# Side-chain swaps in a minibinder against an eL8/eL30/eS12/Gadd45 domain protein

The target is a ribosomal protein eL8/eL30/eS12/Gadd45 domain-containing protein from Bacillota.

Target sequence: MNKFYSLLGLGMKAGYLKSGEMGCEIAIKKRKCRLLIIASDASENTKSKFIKLTRRYGTKYIIYGDKTTLGSSIGKTLISTIAVCDENFSKAIVKLL

Starting binder, the first reference: SDYNFVIFPPSPSAVRAILLEERDGDSKLAAAVTRPLSELAEIRERLRELGVDGLFGEDVSEETARKLIALIRELAQ

Every structure and every verdict on binding here comes from computation, not from experiment.

## 1. Ser27 to Val

Is the Ser27 to Val candidate predicted to bind the target worse?

No, far better. In the binder's third strand, serine only grazes target Ser48. Valine packs against target Ser48 and Lys52, and its backbone hydrogen-bonds to Ser48. A compact, branched side chain suits a strand and probably fits the hydrocarbon stretch of the lysine. Elsewhere, binder Pro9 gains contact with target Tyr64, while binder Phe8 and Phe56 lose target Lys47 and Leu97, respectively. This candidate becomes the reference.

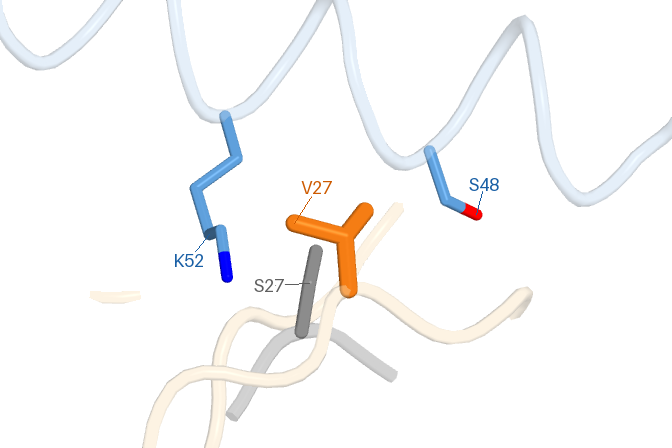
Ser27 to Val beside target Ser48 and Lys52, with the old side chain gray, the new one orange and target residues blue. Here and below, any dashes link polar atoms that lie close in one sampled model; a bond that most other predictions lack is treated as absent in the text.

## 2. Glu22 to Asp

Suppose Glu22 to Asp is introduced. Is a poorer binder expected?

Yes, a much poorer one. Glu22, in the binder's second strand, forms a salt bridge with target Arg55. Aspartate keeps the bridge and also rests against the arginine, but binder Val27 loses its hydrogen bond to target Ser48. The shorter acid may reach its partner only by shifting the binder.

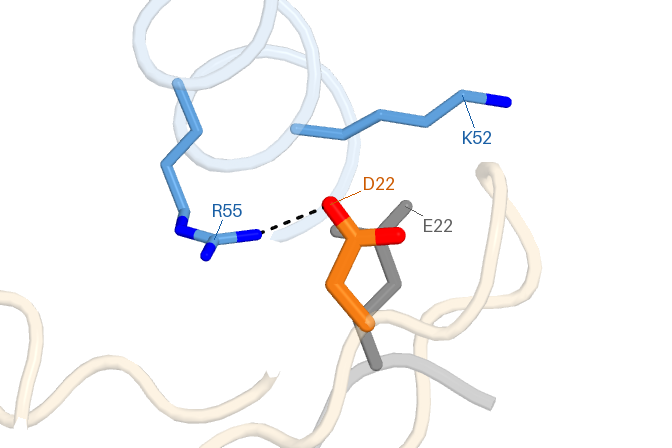
Glu22 to Asp, with target Lys52 and Arg55.

## 3. Glu22 to Gln

Is the Glu22 to Gln candidate modelled as worse at binding than the reference?

Yes, far worse. Glutamine has glutamate's length without its charge, so the salt bridge to target Arg55 becomes a hydrogen bond. The bond from binder Val27 to target Ser48 disappears again. Together with the aspartate result, this suggests that both reach and negative charge matter.

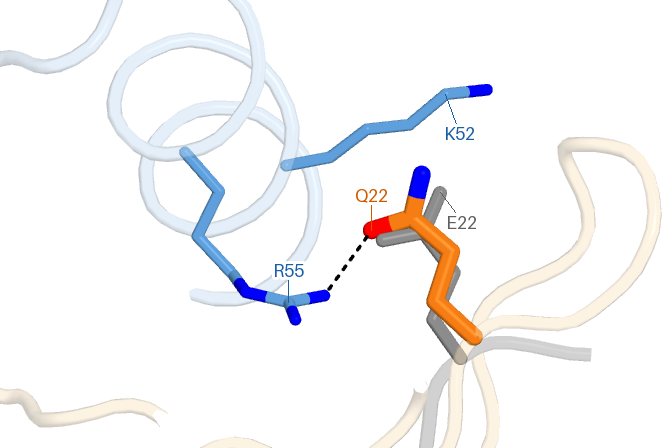
Glu22 to Gln, with target Lys52 and Arg55.

## 4. Asn4 to Asp

Is predicted binding preserved, improved or reduced after Asn4 to Asp?

It is sharply reduced. Asn4, in the binder's first strand, lies against target Arg55 and hydrogen-bonds to target Tyr61. Aspartate retains both contacts and adds a salt bridge to Arg55, so the contacts do not explain the drop. Possibly another acid is unwelcome beside an arginine already paired with binder Glu22 and Asp59.

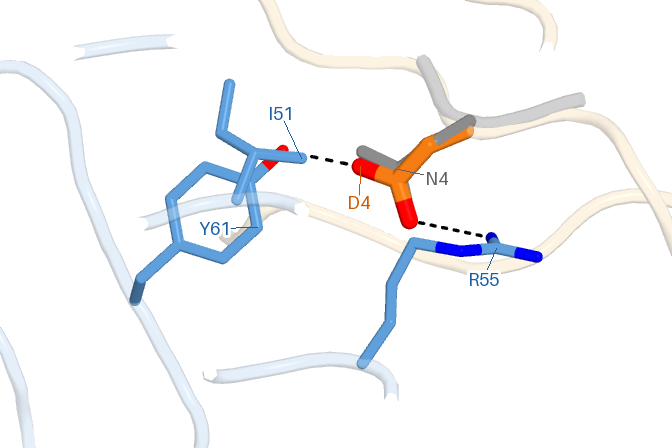
Asn4 to Asp, with target Ile51, Arg55 and Tyr61.

## 5. Val27 to Trp

Is the Val27 to Trp candidate expected to bind the target worse?

Yes, much worse. Tryptophan keeps the backbone hydrogen bond to target Ser48, but its packing moves from Ser48 and Lys52 to Ile51, Lys52 and Arg55 on the target helix. That arginine loses its contact with binder Asn4 and its salt bridge with binder Glu22. The large ring appears to crowd out its neighbours' interactions.

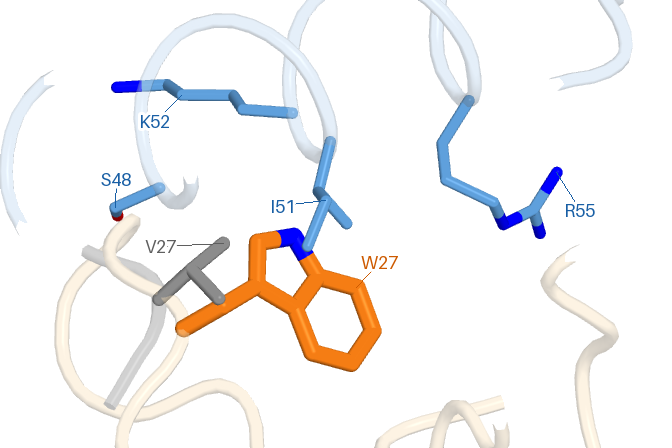
Val27 to Trp, with target Ser48, Ile51, Lys52 and Arg55.

## 6. Leu55 to Lys

Suppose the binder carries Leu55 to Lys. Is it predicted to become a poorer binder?

Yes, a poorer one. Leu55 sits in a binder loop against target Leu97. Lysine keeps that contact and hydrogen-bonds to the backbone of Leu97, which binder Phe56 also touches again. However, binder Pro9 leaves target Tyr64, and binder Val27 loses its hydrogen bond to target Ser48. These losses may outweigh the local gains.

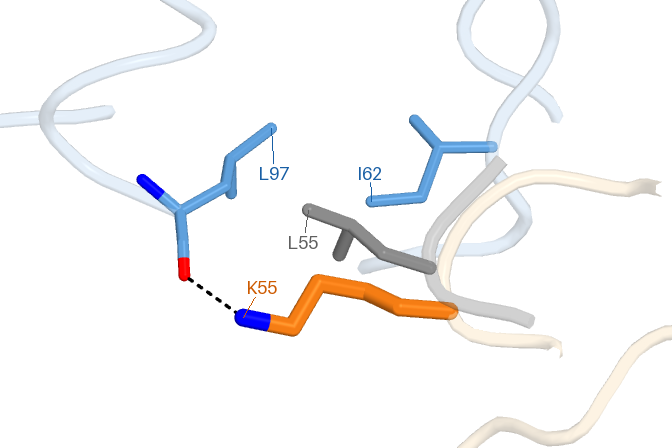
Leu55 to Lys, with target Ile62 and Leu97.

## 7. Ser1 to Trp

Is computed binding worse for the Ser1 to Trp candidate than for the reference?

Yes, by a wide margin. The backbone of binder Ser1 hydrogen-bonds to target Arg55, whereas tryptophan finds no lasting contact with the target. The hydrogen bond between binder Val27 and target Ser48 also goes. A bulky ring may keep the end of the chain from settling beside the arginine.

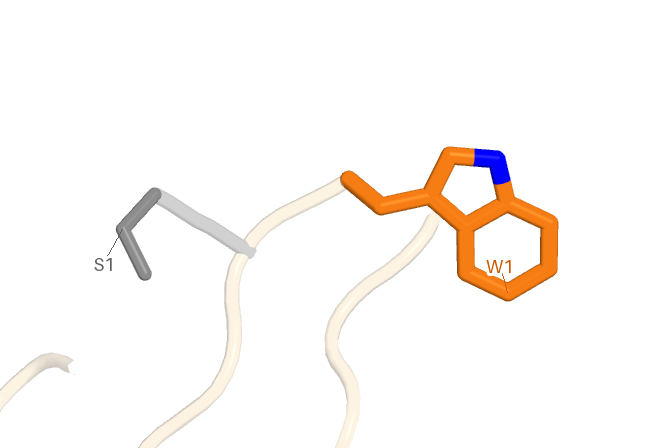
Ser1 to Trp, with the old binder laid onto the new pose and no target residue near enough to draw.

## 8. Ile18 to Glu

Does Ile18 to Glu preserve, improve or reduce predicted binding?

It improves it. Isoleucine, in the binder's second strand, only brushes target Ile63, and glutamate makes similarly faint contact with target Lys47. The contacts offer no clear explanation, though an acid near a lysine may provide attraction without a salt bridge. The new reference carries Glu18 along with Val27.

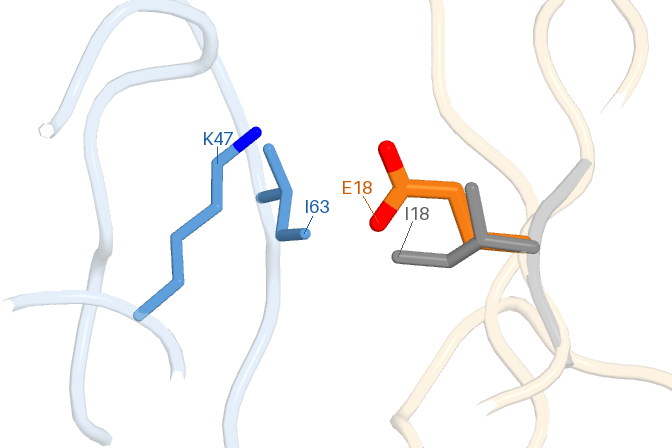
Ile18 to Glu, with target Lys47 and Ile63.

## 9. Phe8 to Ser

Is the Phe8 to Ser candidate predicted to bind more weakly?

Yes, far more weakly. In the reference, Phe8 reaches from the binder's first strand to target Ser40 and Ile63. Serine touches only Ile63. A small polar group probably cannot cover this partly hydrophobic patch as the aromatic ring does.

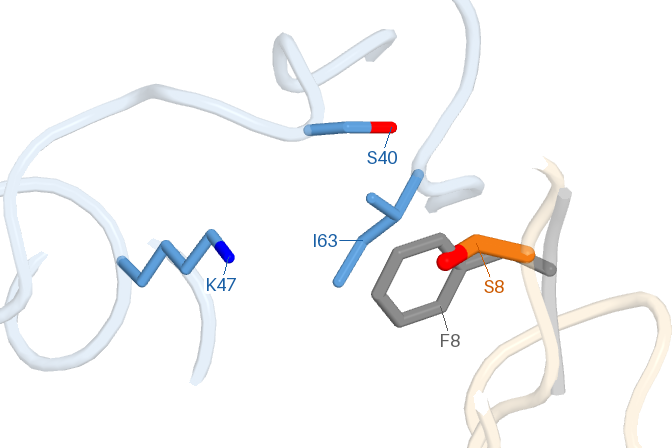
Phe8 to Ser, with target Ser40, Lys47 and Ile63.

## 10. Glu22 to Arg

Suppose the swap is Glu22 to Arg. Does the modelled binder become poorer?

Yes, much poorer. In the current reference, binder Glu22 leans on target Lys52 as well as pairing with target Arg55. With arginine, the binder cannot be placed reliably, so its contacts are unknown. Repulsion from those positive target residues is a likely cause.

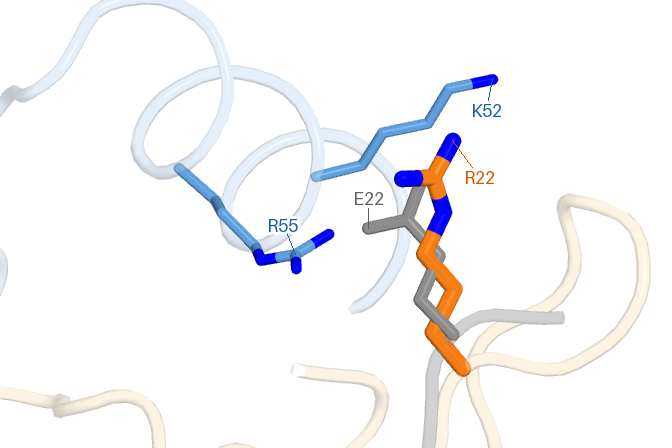
Glu22 to Arg, with target Lys52 and Arg55.

## 11. Val27 to Asn

Is the Val27 to Asn candidate expected to bind worse than the reference?

Yes, far worse. Valine nestles against target Ser48 and Lys52, while the asparagine candidate yields no dependable arrangement on the target. Asparagine is similar in size but polar and less suited to a strand. Considered alongside serine and tryptophan, it points to a preference for a compact, nonpolar side chain.

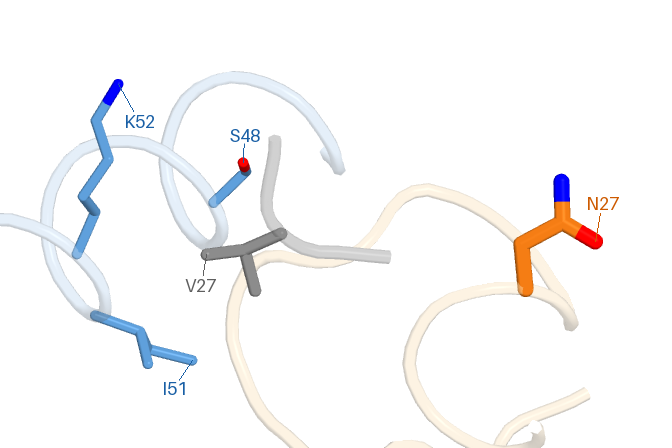
Val27 to Asn, laid onto the earlier design's pose, with target Ser48, Ile51 and Lys52.

## 12. Gly57 to Phe

Is computed binding preserved, improved or reduced following Gly57 to Phe?

It is greatly reduced. Gly57, in a binder loop, hydrogen-bonds backbone to backbone with Tyr61 on a target strand. With phenylalanine, the modelled complex is too uncertain to read. Glycine may permit a close approach or a backbone bend that a large side chain prevents.

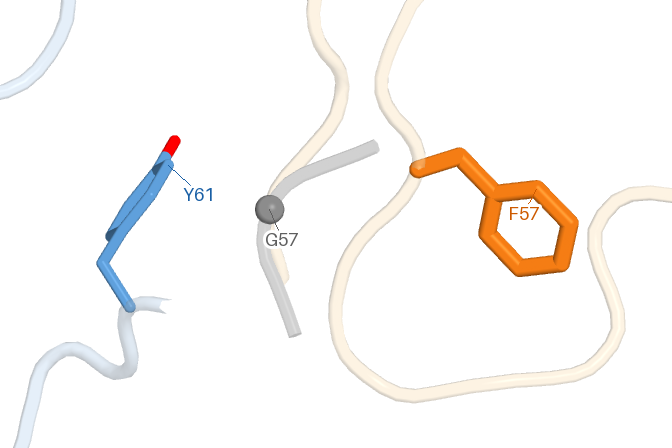
Gly57 to Phe, laid onto the earlier design's pose, with target Tyr61.

## 13. Glu22 to Gln, with Glu18 present

Now that the reference includes Glu18, is the Glu22 to Gln candidate predicted to bind worse?

Yes, far worse again. Glutamine rests against target Arg55 and hydrogen-bonds to it, but gives up the salt bridge and the packing on target Lys52. An acid at binder position 18 apparently cannot stand in for one placed right at the arginine.

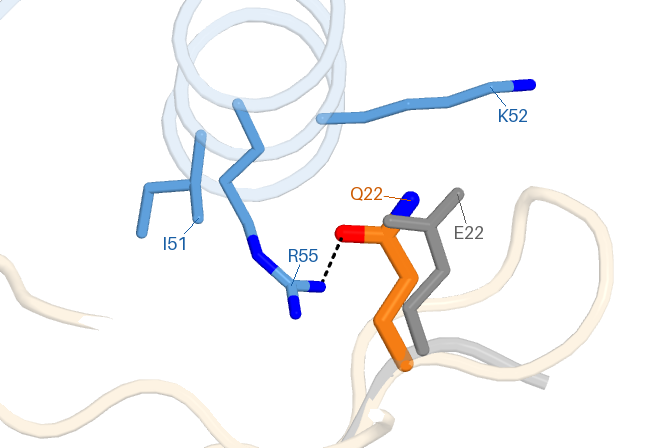
Glu22 to Gln, with target Ile51, Lys52 and Arg55.

## 14. Gly57 to Tyr

Suppose Gly57 to Tyr is present. Is the candidate expected to be a poorer binder?

Yes, a far poorer one. Glycine pairs with the backbone of target Tyr61, whereas tyrosine leaves the binder's position unresolved. Adding a hydroxyl to the ring brings no rescue, consistent with a problem of bulk or backbone shape.

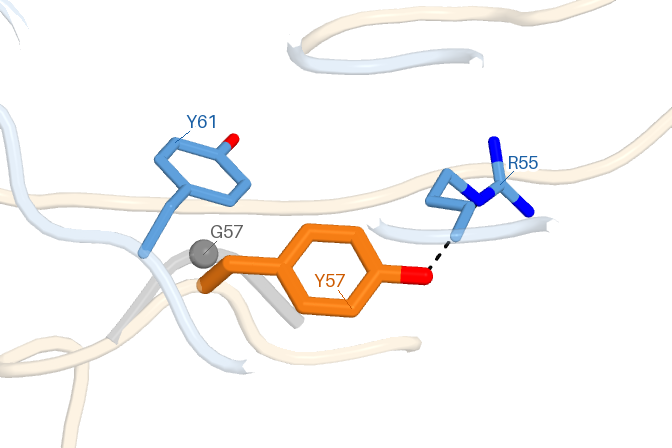
Gly57 to Tyr, with target Arg55 and Tyr61.

## 15. Pro9 to Gly

Does the Pro9 to Gly candidate fall below the reference in predicted binding?

Yes, far below. Pro9, in the loop after the binder's first strand, sits against target Tyr64. Glycine trades that contact for a hydrogen bond between its backbone and that of target Ile63. The new bond probably cannot repay the loss of proline's packing surface and rigidity.

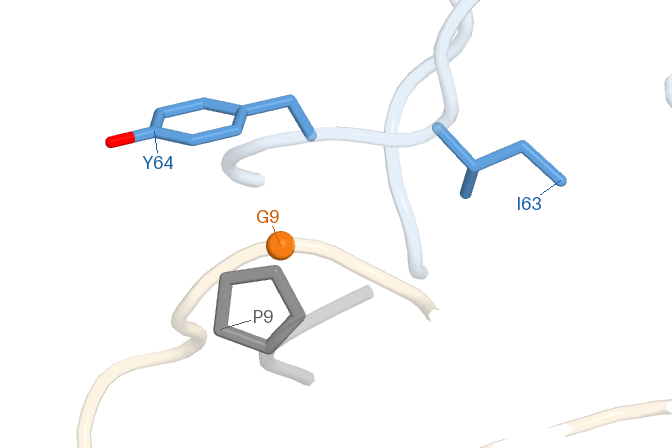
Pro9 to Gly, with target Ile63 and Tyr64.

## 16. Leu55 to Tyr

Is modelled binding preserved, improved or reduced after Leu55 to Tyr?

It is reduced. Leucine and tyrosine both lie against target Leu97, so the contacts leave the difference unexplained. A rigid ring may fit this spot less comfortably than an aliphatic chain.

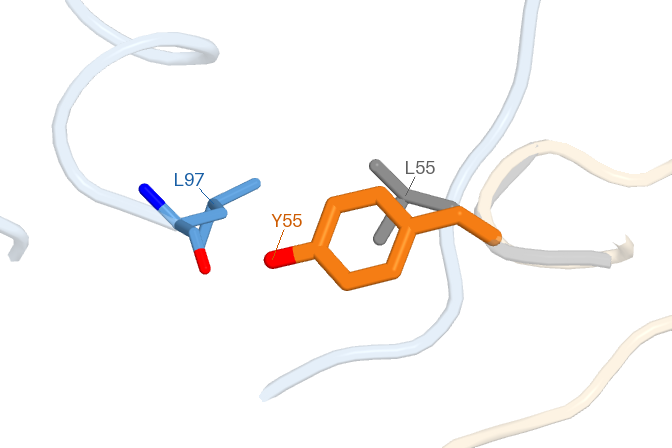
Leu55 to Tyr, with target Leu97.

## 17. Phe56 to Val

Is the Phe56 to Val candidate predicted to bind the target worse?

No, better. In the reference, the binder's loop residue Phe56 touches target Leu35, Lys60, Ile62 and Val94. Valine gives up Leu35 and keeps the rest, which does not in itself explain a gain. The smaller hydrophobic group may sit in this largely nonpolar patch with less strain. Val56 joins Val27 and Glu18 in the reference.

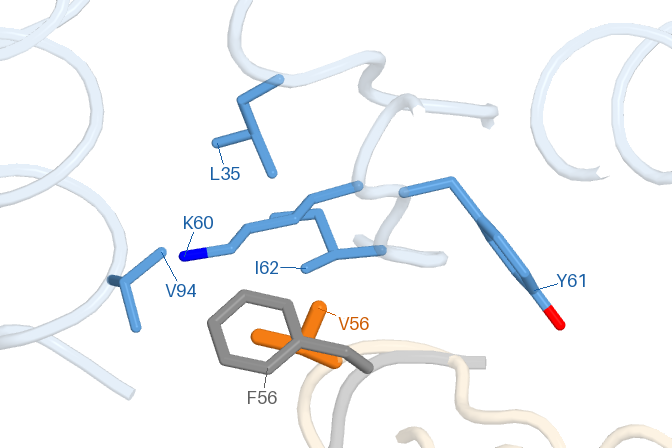
Phe56 to Val, with target Leu35, Lys60, Tyr61, Ile62 and Val94.

## 18. Leu55 to Arg

Suppose the binder takes Leu55 to Arg. Is it expected to become a poorer binder?

No, it is about as good as before. Arginine contacts target Leu97 as leucine does, perhaps through the hydrocarbon part of its side chain. Positive charge alone is therefore unlikely to explain the lysine result, although that swap is made in a different reference. The reference keeps Leu55.

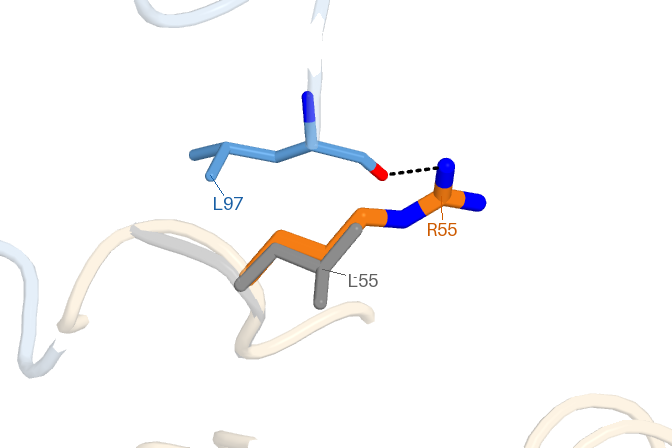
Leu55 to Arg, with target Leu97.

## The best design and what the predictions favor

The best design is candidate 17, which combines Ile18 to Glu, Ser27 to Val and Phe56 to Val. It is predicted to bind far better than the starting binder, and its interface is modelled with confidence.

Its sequence: SDYNFVIFPPSPSAVRAELLEERDGDVKLAAAVTRPLSELAEIRERLRELGVDGLVGEDVSEETARKLIALIRELAQ

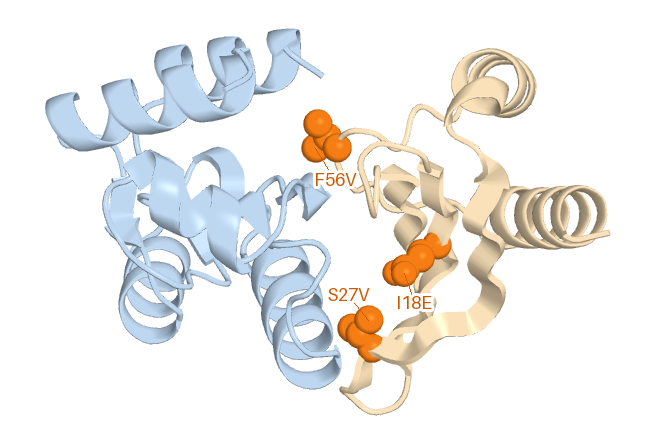
The whole final complex, with the target pale blue, the binder pale orange and side chains that differ from the start as orange spheres.

Along the target helix bearing Ser48, Ile51, Lys52 and Arg55, the predictions favor a compact, nonpolar valine at binder position 27 and the length and charge of glutamate at 22. They also favor a small Ser1 and a neutral Asn4 on the binder near target Arg55. Binder Leu20, Gly25 and Asp59 contact this helix too, but no candidate tests them.

Along the target strand from Tyr61 to Tyr64, they favor the rings of binder Phe8 and Pro9 for packing, beside the untested Val6, and glycine at 57 for backbone pairing. Valine is preferred to phenylalanine at binder position 56, facing target Lys60, Ile62 and Val94. At the margins, leucine or arginine serves at binder position 55, and glutamate is preferred to isoleucine at 18.

The predictions argue against large aromatics at binder positions 1, 27 and 57, small polar residues at 8 and 27, glycine at 9, and lysine or tyrosine at 55. They also disfavor shortening the acid at 22 or removing or reversing its charge. An added polar bond is not enough to justify a swap, since aspartate at 4 and glycine at 9 both gain such a bond yet are predicted to bind far worse.